# Minibinder mutations against a Psittacicella STAS domain protein

The target was a STAS domain-containing protein from Psittacicella, possibly a single domain of it.

Target sequence: MYTIDLQEGVVTFNNDLTHSTVATLEKNVDQIINELKSVKTATVSFDFSKCESVDTSGFALILVLLRKVEDDKALKTKEVHLQAAERIKVFASLYDLTEFLNKYF

Starting binder sequence: SEEEGAERIVKINERVKSIQAKERKEGLSPEEIFRVAKDLLEGVIEKHPEEFAKVSEEEFEKALKKAPESQREQLRLMFKYLKEESKAYLARQ

Structure prediction before any mutation:
């Protein structure tokens, strides 16, 4: 599902982000945000290197995560990055969100 | 044909870019921009999945040479997306 490295501030998704996997992961979104509050680094990263597939449902979940980080008083001051995010860049272009998401690449 | 599929990918990209430019001028939210483009692309995939799935890279590169050089990298991303998603759609059928 996902792993959080609190020392490095890295959330790694261990499965594809597709319609079949996102429903379970959605239940953990608030937990991911809460766990990230313990990170001491100035940077938080979401790592997609283990995701071989991302569909529209997966992209929607990523947008929710980013919004919640940006809205959280403890996390909004941190620099946020998307790592190994080539498939997400395609979705950003397709959905005209490149200017919104560019700061995370 | 593969040629027709490649030309359709280019036209779809033009249509998506036109809609995105209008939405940006109108000040639509990121979620609204996402939803409109998502519905458009999903509808196109549902109607033409075999056409996109079968387009070869060679045939697409021929169509790409007619496009402005500044647009070619983005068009390659659109091609890979439509091809991959159409294959996934067909696999679910």
């Amino acid at each position: 599902m996902y792993t959080i490295d609190l020392q490095e501030g890295v959330v790694t998704f261990n499965n594809d982000l597709t319609h079949s996997t996102v429903a379970t992961l959605e239940k953990n979104v608030d937990q991911i945000i809460n766990e990230l509050k313990s990170v001491k680094t100035a940077t938080v990263s979401f790592d997609f290197s283990k995701c071989e597939s991302v569909d529209t449902s997966g992209f929607a979940l990523i947008l929710v995560l980013l919004r919640k980080v940006e809205d959280d008083k403890a996390l909004k001051t941190k620099e946020v990055h998307l790592q190994a995010a080539e498939r997400i860049k395609v979705f950003a272009s397709l959905y005209d969100l490149t200017e919104f998401l560019n700061k995370y690449f | 044909s593969e040629e027709e599929g490649a030309e359709r990918i280019v036209k779809i990209n033009e249509r998506v870019k036109s809609i995105q430019a209008k939405e940006r001028k109108e000040g639509l939210s990121p979620e609204e921009i996402f939803r409109v483009a998502k519905d458009l692309l999903e509808g196109v995939i549902e109607k033409h999945p075999e056409e996109f799935a079968k387009v070869s890279e060679e045939e697409f590169e021929k169509a790409l040479k007619k496009a402005p050089e500044s647009q070619r990298e983005q068009l390659r991303l659109m091609f890979k997306y439509l091809k991959e998603e159409s294959k996934a759609y067909l696999a679910r059928q």

All structures and outcomes described here were predicted by a model, and none was measured in an experiment.

## 1. F34->W and L77->V

The first mutant combined the binder mutations F34->W and L77->V, and was inferior by the score to the starting design, which remained the reference. F34, on binder helix 2, had nestled among target T56, F59, A60, L63 and Y95, while L77 on helix 5 had touched target V90. The mutant could not be placed reliably on the target. Tryptophan may have been too bulky, or valine too short, but the two effects were not separated.

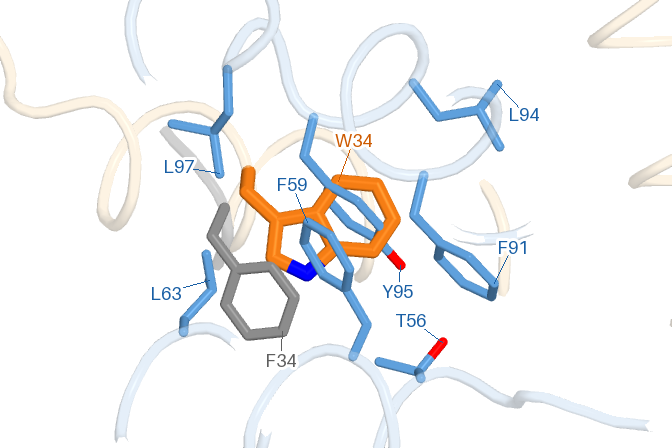
F34->W overlaid on the reference pose, with the old side chain gray, the new one orange and target residues, including F59, L63 and Y95, blue. Only one of the repeated predictions is pictured each time, with dashes for its possible hydrogen bonds; a bond that most other predictions lack is treated as absent in the text.

## 2. R24->M and E42->K

With R24->M and E42->K, predicted binding was reduced, and the reference stood. R24, on binder helix 1, had formed a salt bridge with target D96, whereas E42 on helix 2 had no consistent partner on the target. No dependable binding mode emerged. Methionine cannot pair with a carboxylate as arginine does, which offered a plausible explanation, although the charge reversal at binder position 42 may also have mattered.

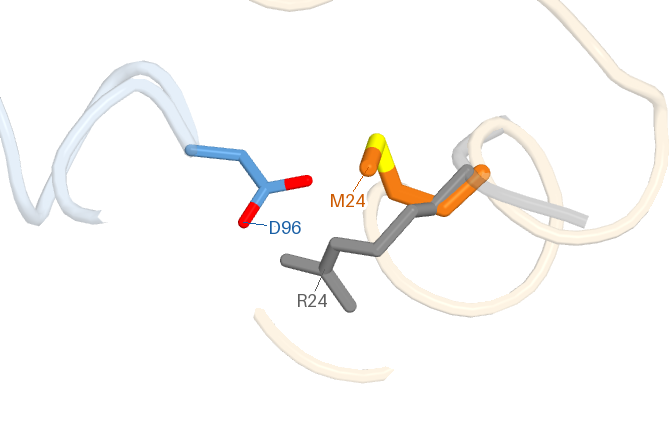
R24->M overlaid on the reference pose, beside target D96.

## 3. F34->K and L41->I

The calculation disfavored F34->K with L41->I, and neither was kept. Binder F34 had occupied the largely nonpolar patch around target F59, L63 and Y95, and L41, further along helix 2, had rested against target L94. The mutant's placement was uncertain. Burying a lysine charge in that patch would probably be costly, and the branched isoleucine may have fitted differently from leucine.

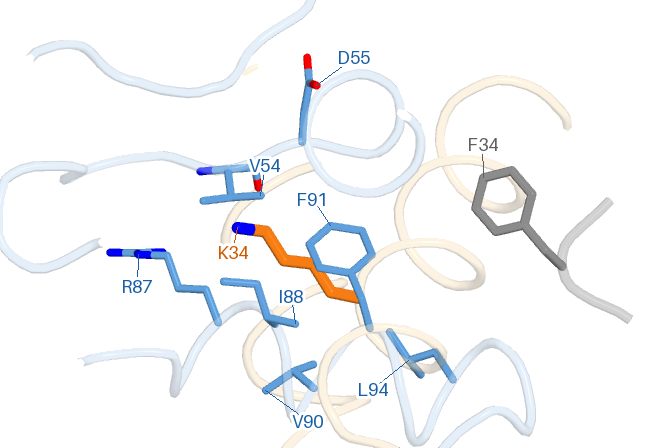
F34->K overlaid on the reference pose, with target residues including D55, V90, F91 and L94.

## 4. E31->M

E31->M alone improved predicted binding, and this mutant became the reference. On binder helix 2, the glutamate had only grazed target R67, whereas the methionine lay against target L63. A flexible, nonpolar side chain plausibly extended the hydrophobic contact there. Elsewhere, binder F34 traded target T56 for L97, binder Y81 gained a hydrogen bond to target Y95, and binder E85 came near the like-charged target D55.

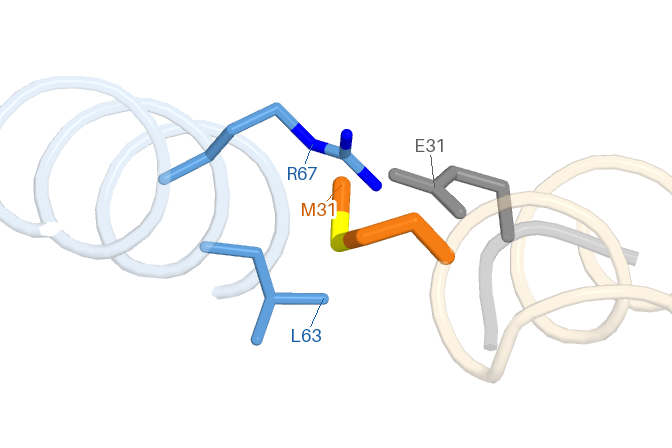
E31->M beside target L63 and R67.

## 5. L41->F and L77->K

The modelled interaction got much weaker with L41->F and L77->K, so both were dropped. In the reference, binder L41 touched target Y95, and binder L77 lay just within reach of target V90, S93 and L94. The model found no convincing arrangement for the mutant. The larger ring may have crowded target Y95, or the lysine may have brought a charge too close to nonpolar surface.

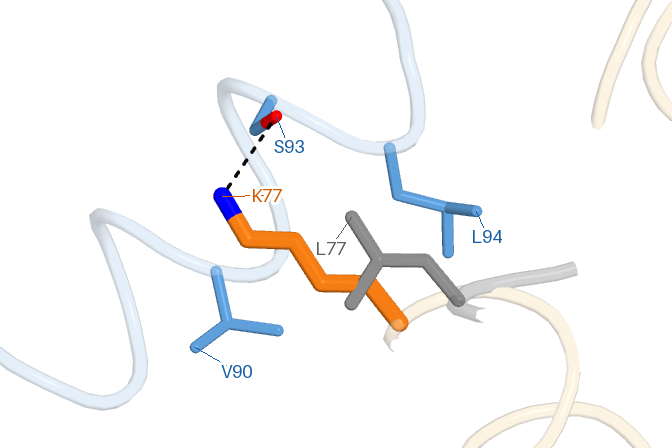
L77->K near target V90, S93 and L94.

## 6. Y81->E

The single mutation Y81->E was strongly disfavored by the calculation and was discarded. From binder helix 5, the tyrosine had hydrogen-bonded to target T56 and Y95 and leaned against target F91 and L94. With glutamate, the complex could not be modelled with confidence. The likely cause was the replacement of a ring that covered hydrophobic side chains with a shorter, charged group that prefers water.

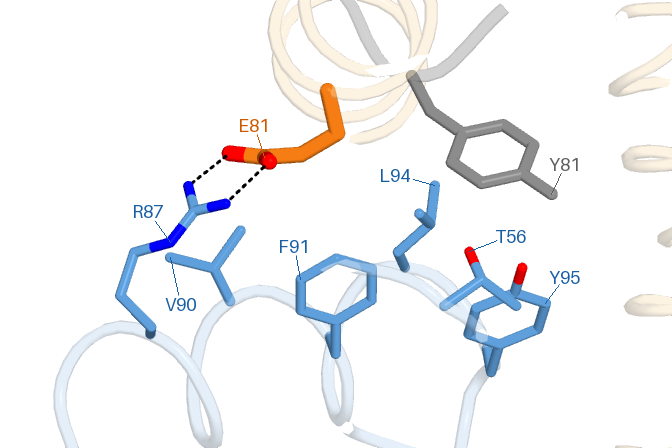
Y81->E among target residues including T56, F91, L94 and Y95.

## 7. F34->D and R92->F

A mutant carrying F34->D and R92->F was far inferior by the score, leaving the reference in place. Binder F34 had contacted target F59, A60, L63, Y95 and L97, and R92, at the end of binder helix 5, had touched target H19. No reliable complex was predicted. Aspartate seemed poorly suited to the hydrophobic patch, being both small and charged, though the share due to R92->F was unknown.

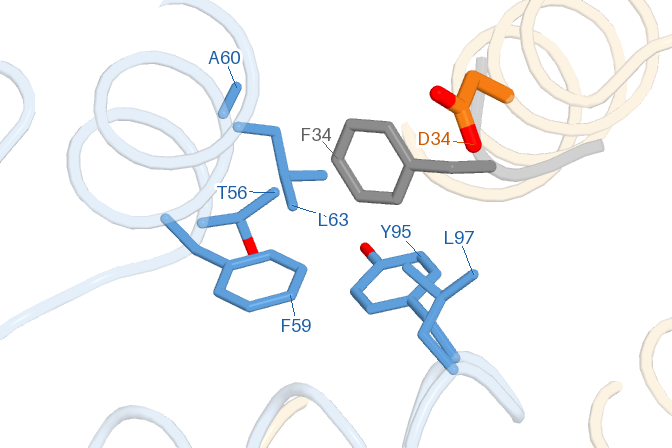
F34->D overlaid on the reference pose, with target residues including F59, A60, L63 and Y95.

## 8. E7->K and Q20->S

E7->K and Q20->S, both on binder helix 1, greatly improved predicted binding and were carried into a new reference. Position 7 had no lasting target contact with either side chain. Binder Q20 had hydrogen-bonded to the backbone of target Y95, whereas S20 sat against target D96 and hydrogen-bonded to both its backbone and its side chain.

Binder K17 and R24 gained salt bridges to target D96 and E99, respectively, and binder V16 reached target Y95. Binder F34 lost target L97, while binder Q74 and Y81 lost their respective hydrogen bonds to the target's L94 backbone and T56. The small serine may have let helix 1 settle closer to the acidic residues, but a longer-range electrostatic contribution from E7->K could not be excluded.

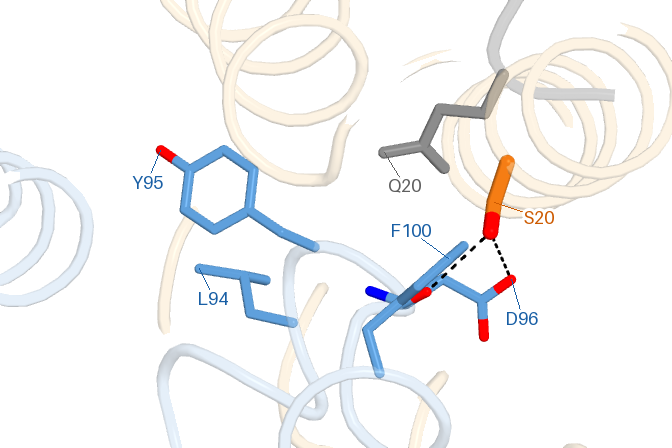
Q20->S beside target L94, Y95, D96 and F100.

## 9. K38->W and Y81->L

Pairing K38->W with Y81->L made the modelled interaction much weaker, and the pair was not retained. K38, on binder helix 2, had lain against target T56, and binder Y81 against target L94. The mutant had no well-defined position on the target. Tryptophan may have overfilled the available space, and leucine, although hydrophobic, may have lacked the reach and flat face of tyrosine.

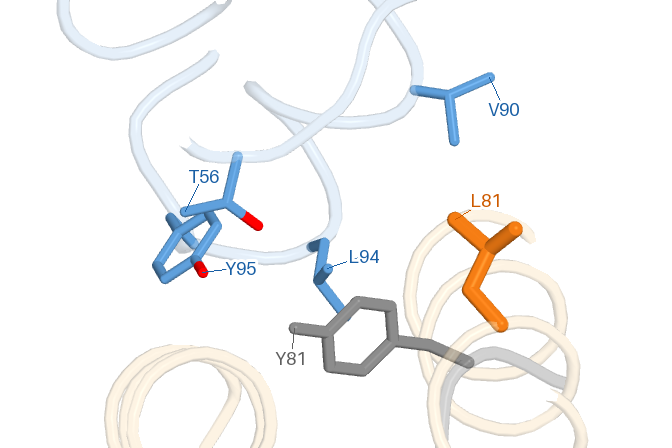
Y81->L overlaid on the reference pose, with target T56, V90, L94 and Y95.

## 10. S20->N and R24->L

Predicted binding was sharply reduced by S20->N with R24->L, and the reference was kept. Binder N20 preserved the kinds of contact serine had made with target D96, including the backbone and side-chain hydrogen bonds. Binder L24 still touched target F100, but arginine's salt bridges to target D96 and E99 were gone. Lost charge pairing was therefore the more evident explanation, although neither mutation was tested alone.

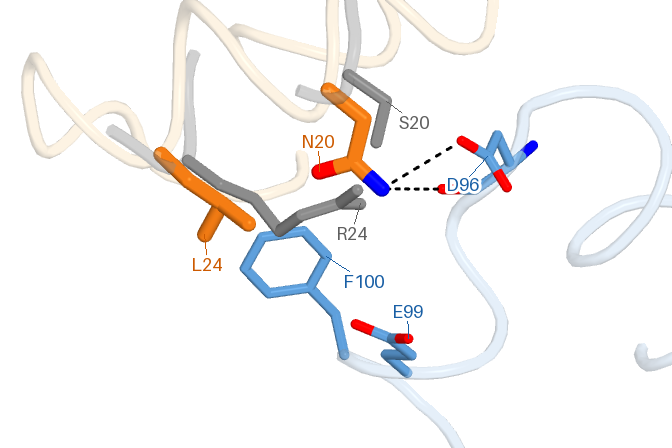
S20->N and R24->L beside target D96, E99 and F100.

## 11. F34->V

On its own, F34->V was far inferior by the score and was set aside. The binder's phenylalanine had spanned target T56, F59, A60, L63 and Y95, and the valine mutant could not be positioned with any certainty. Because valine is also nonpolar, the result suggested that hydrophobicity alone was insufficient and that the patch needed the size and shape of a phenyl ring.

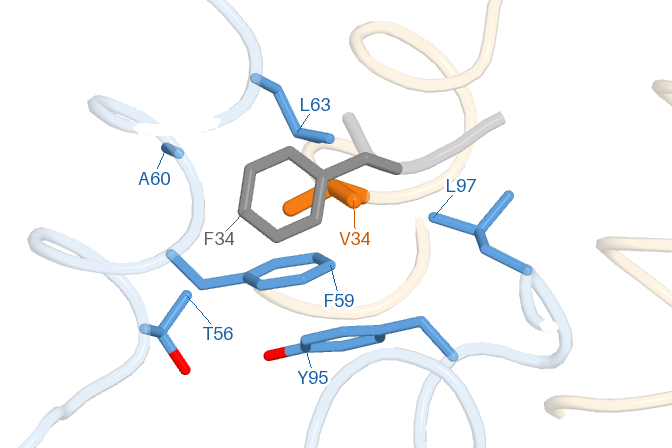
F34->V among target residues including F59, A60, L63 and Y95.

## 12. Y81->E

Y81->E, now made in the reference containing K7 and S20, again greatly reduced predicted binding and was not adopted. Here the binder's tyrosine had contacted only target L94, without the hydrogen bonds it made in the earlier reference. Glutamate still gave no trustworthy complex. This suggested that covering target L94, or keeping a negative charge away from it, mattered apart from those hydrogen bonds.

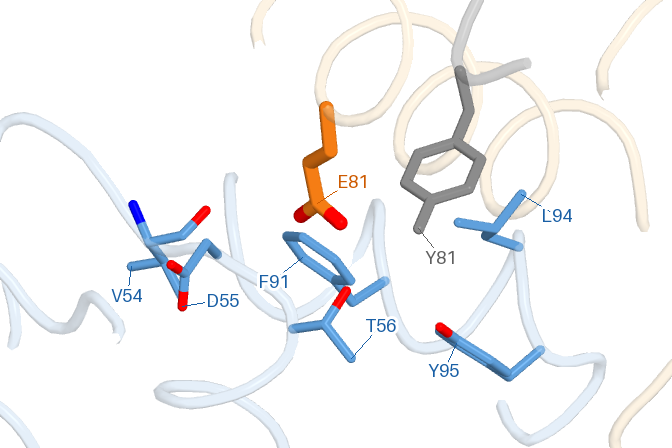
Y81->E overlaid on the reference pose, with target residues including D55, T56, L94 and Y95.

## 13. S20->Q and E42->D

The combination of S20->Q and E42->D was disfavored by the calculation, so S20 and E42 stayed. Binder Q20 returned to the backbone of target Y95, giving up serine's contacts with target D96, while binder position 42 still had no steady partner.

Binder K17 lost its salt bridge to target D96, and binder V16 and R24 lost touch with target Y95 and F100, respectively. New contacts from binder F34, Q74 and Y81 to target L97, L94 and F91 apparently did not compensate. This partial reversal of mutant 8 supported a role for serine in seating helix 1.

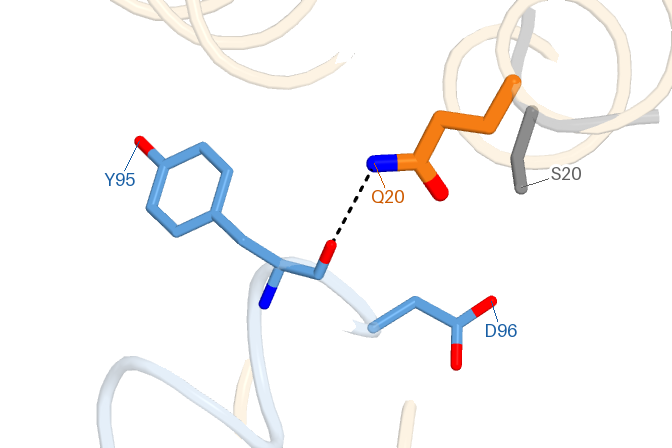
S20->Q near target Y95 and D96, with the reference binder overlaid on the mutant's pose.

## 14. I33->Y

With I33->Y, the modelled interaction got weaker, and isoleucine was retained. On binder helix 2, I33 had touched target L97 and F100, but the tyrosine kept only L97. Binder R24 also lost target F100 and its salt bridge to target E99. Meanwhile, binder F34 exchanged target T56 for L97, and binder Y81 gained a hydrogen bond to target T56. The bulkier ring may have disturbed the fit around target F100.

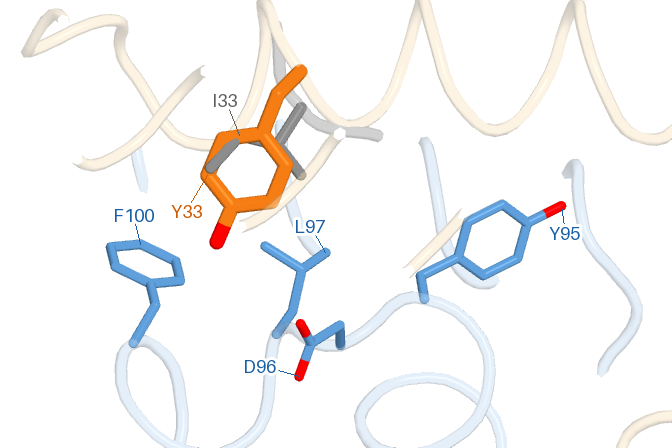
I33->Y beside target Y95, D96, L97 and F100.

## 15. M31->E and K38->H

The mutant with M31->E and K38->H was superior by the score and became the reference. Binder E31 kept methionine's contacts with target L63 and V64, and also lay against target R67, forming a salt bridge. Binder H38 kept lysine's contact with target T56 and added both packing and a hydrogen bond with target Y95. Binder P30 gained target L101, and target T56 gained binder Y81 while losing binder F34.

Methionine had been favored over glutamate in mutant 4, but that glutamate had scarcely reached target R67. The intervening mutations may have positioned it better, or the histidine may have supplied the gain.

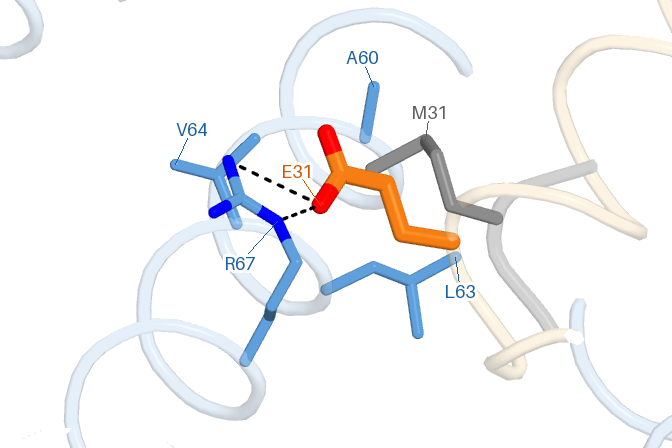
M31->E beside target A60, L63, V64 and R67.

## 16. V36->A and A67->Q

V36->A together with A67->Q reduced predicted binding, and neither was carried forward. Binder positions 36, in helix 2, and 67, in a loop, made no persistent target contact before or after. Even so, binder P30 lost target L101 and binder E31 lost target V64. Direct contacts at the mutated sites did not explain the result, though a shift in the binder's own packing was possible.

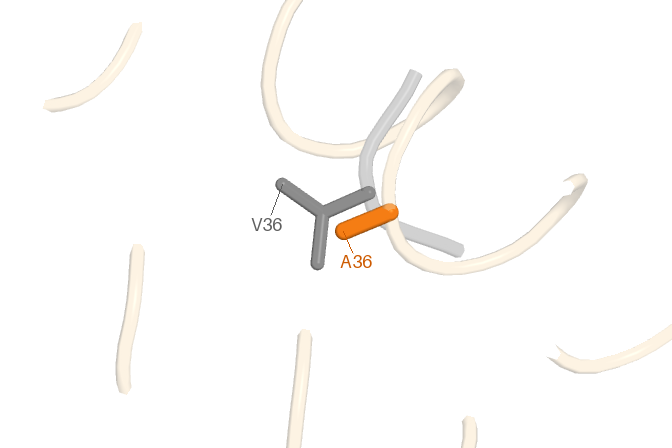
V36->A, with no target residue near enough to be shown.

## 17. K17->H and Q74->R

After K17->H and Q74->R, predicted binding was essentially unchanged, and the reference stayed. Binder H17 replaced lysine's salt bridge and packing against target D96 with a hydrogen bond. On binder helix 5, R74 lost glutamine's hydrogen bond to the backbone of target S93 and instead rested against target S93 and D96. Each exchange may have been neutral, or the two may have offset each other.

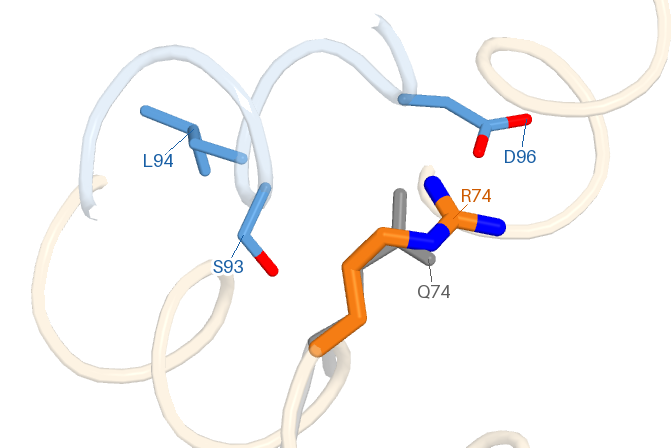
Q74->R near target S93, L94 and D96.

## Final design

The best design was mutant 15, which was far superior to the start by the score and had a confidently predicted interface. It carried E7->K, Q20->S and K38->H, with position 31 back at its original glutamate.

Final binder sequence: SEEEGAKRIVKINERVKSISAKERKEGLSPEEIFRVAHDLLEGVIEKHPEEFAKVSEEEFEKALKKAPESQREQLRLMFKYLKEESKAYLARQ

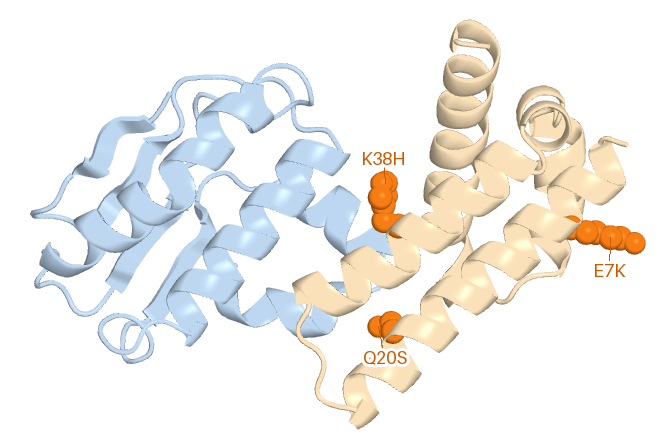
The final complex, with the target pale blue, the binder pale orange and side chains that differ from the start as orange spheres.

## What the predictions favored

The predictions favored aromatic anchors at two binder positions: phenylalanine at 34, against target F59, A60, L63 and Y95, and tyrosine at 81, against target T56 and L94. Nonpolar binder residues surrounded them, with V16, A37 and L41 on target Y95, I33 on target L97 and F100, and L77 and M78 on target V90 and L94.

Facing the acidic target residues D96 and E99, the preferred binder had a small hydrogen-bonding serine at 20, arginine at 24, and lysine or possibly histidine at 17. On helix 2, it paired histidine at 38, bonded to target Y95, with glutamate at 31, which reached target L63 as methionine had and also met target R67. These polar preferences came from double mutants and were less certain individually.

The clearest things to avoid were valine at binder position 34, glutamate at 81 and, less severely, tyrosine at 33. Mutants that put a charge or tryptophan at 34, or removed the positive charge at 24, were also disfavored, though each carried a second mutation.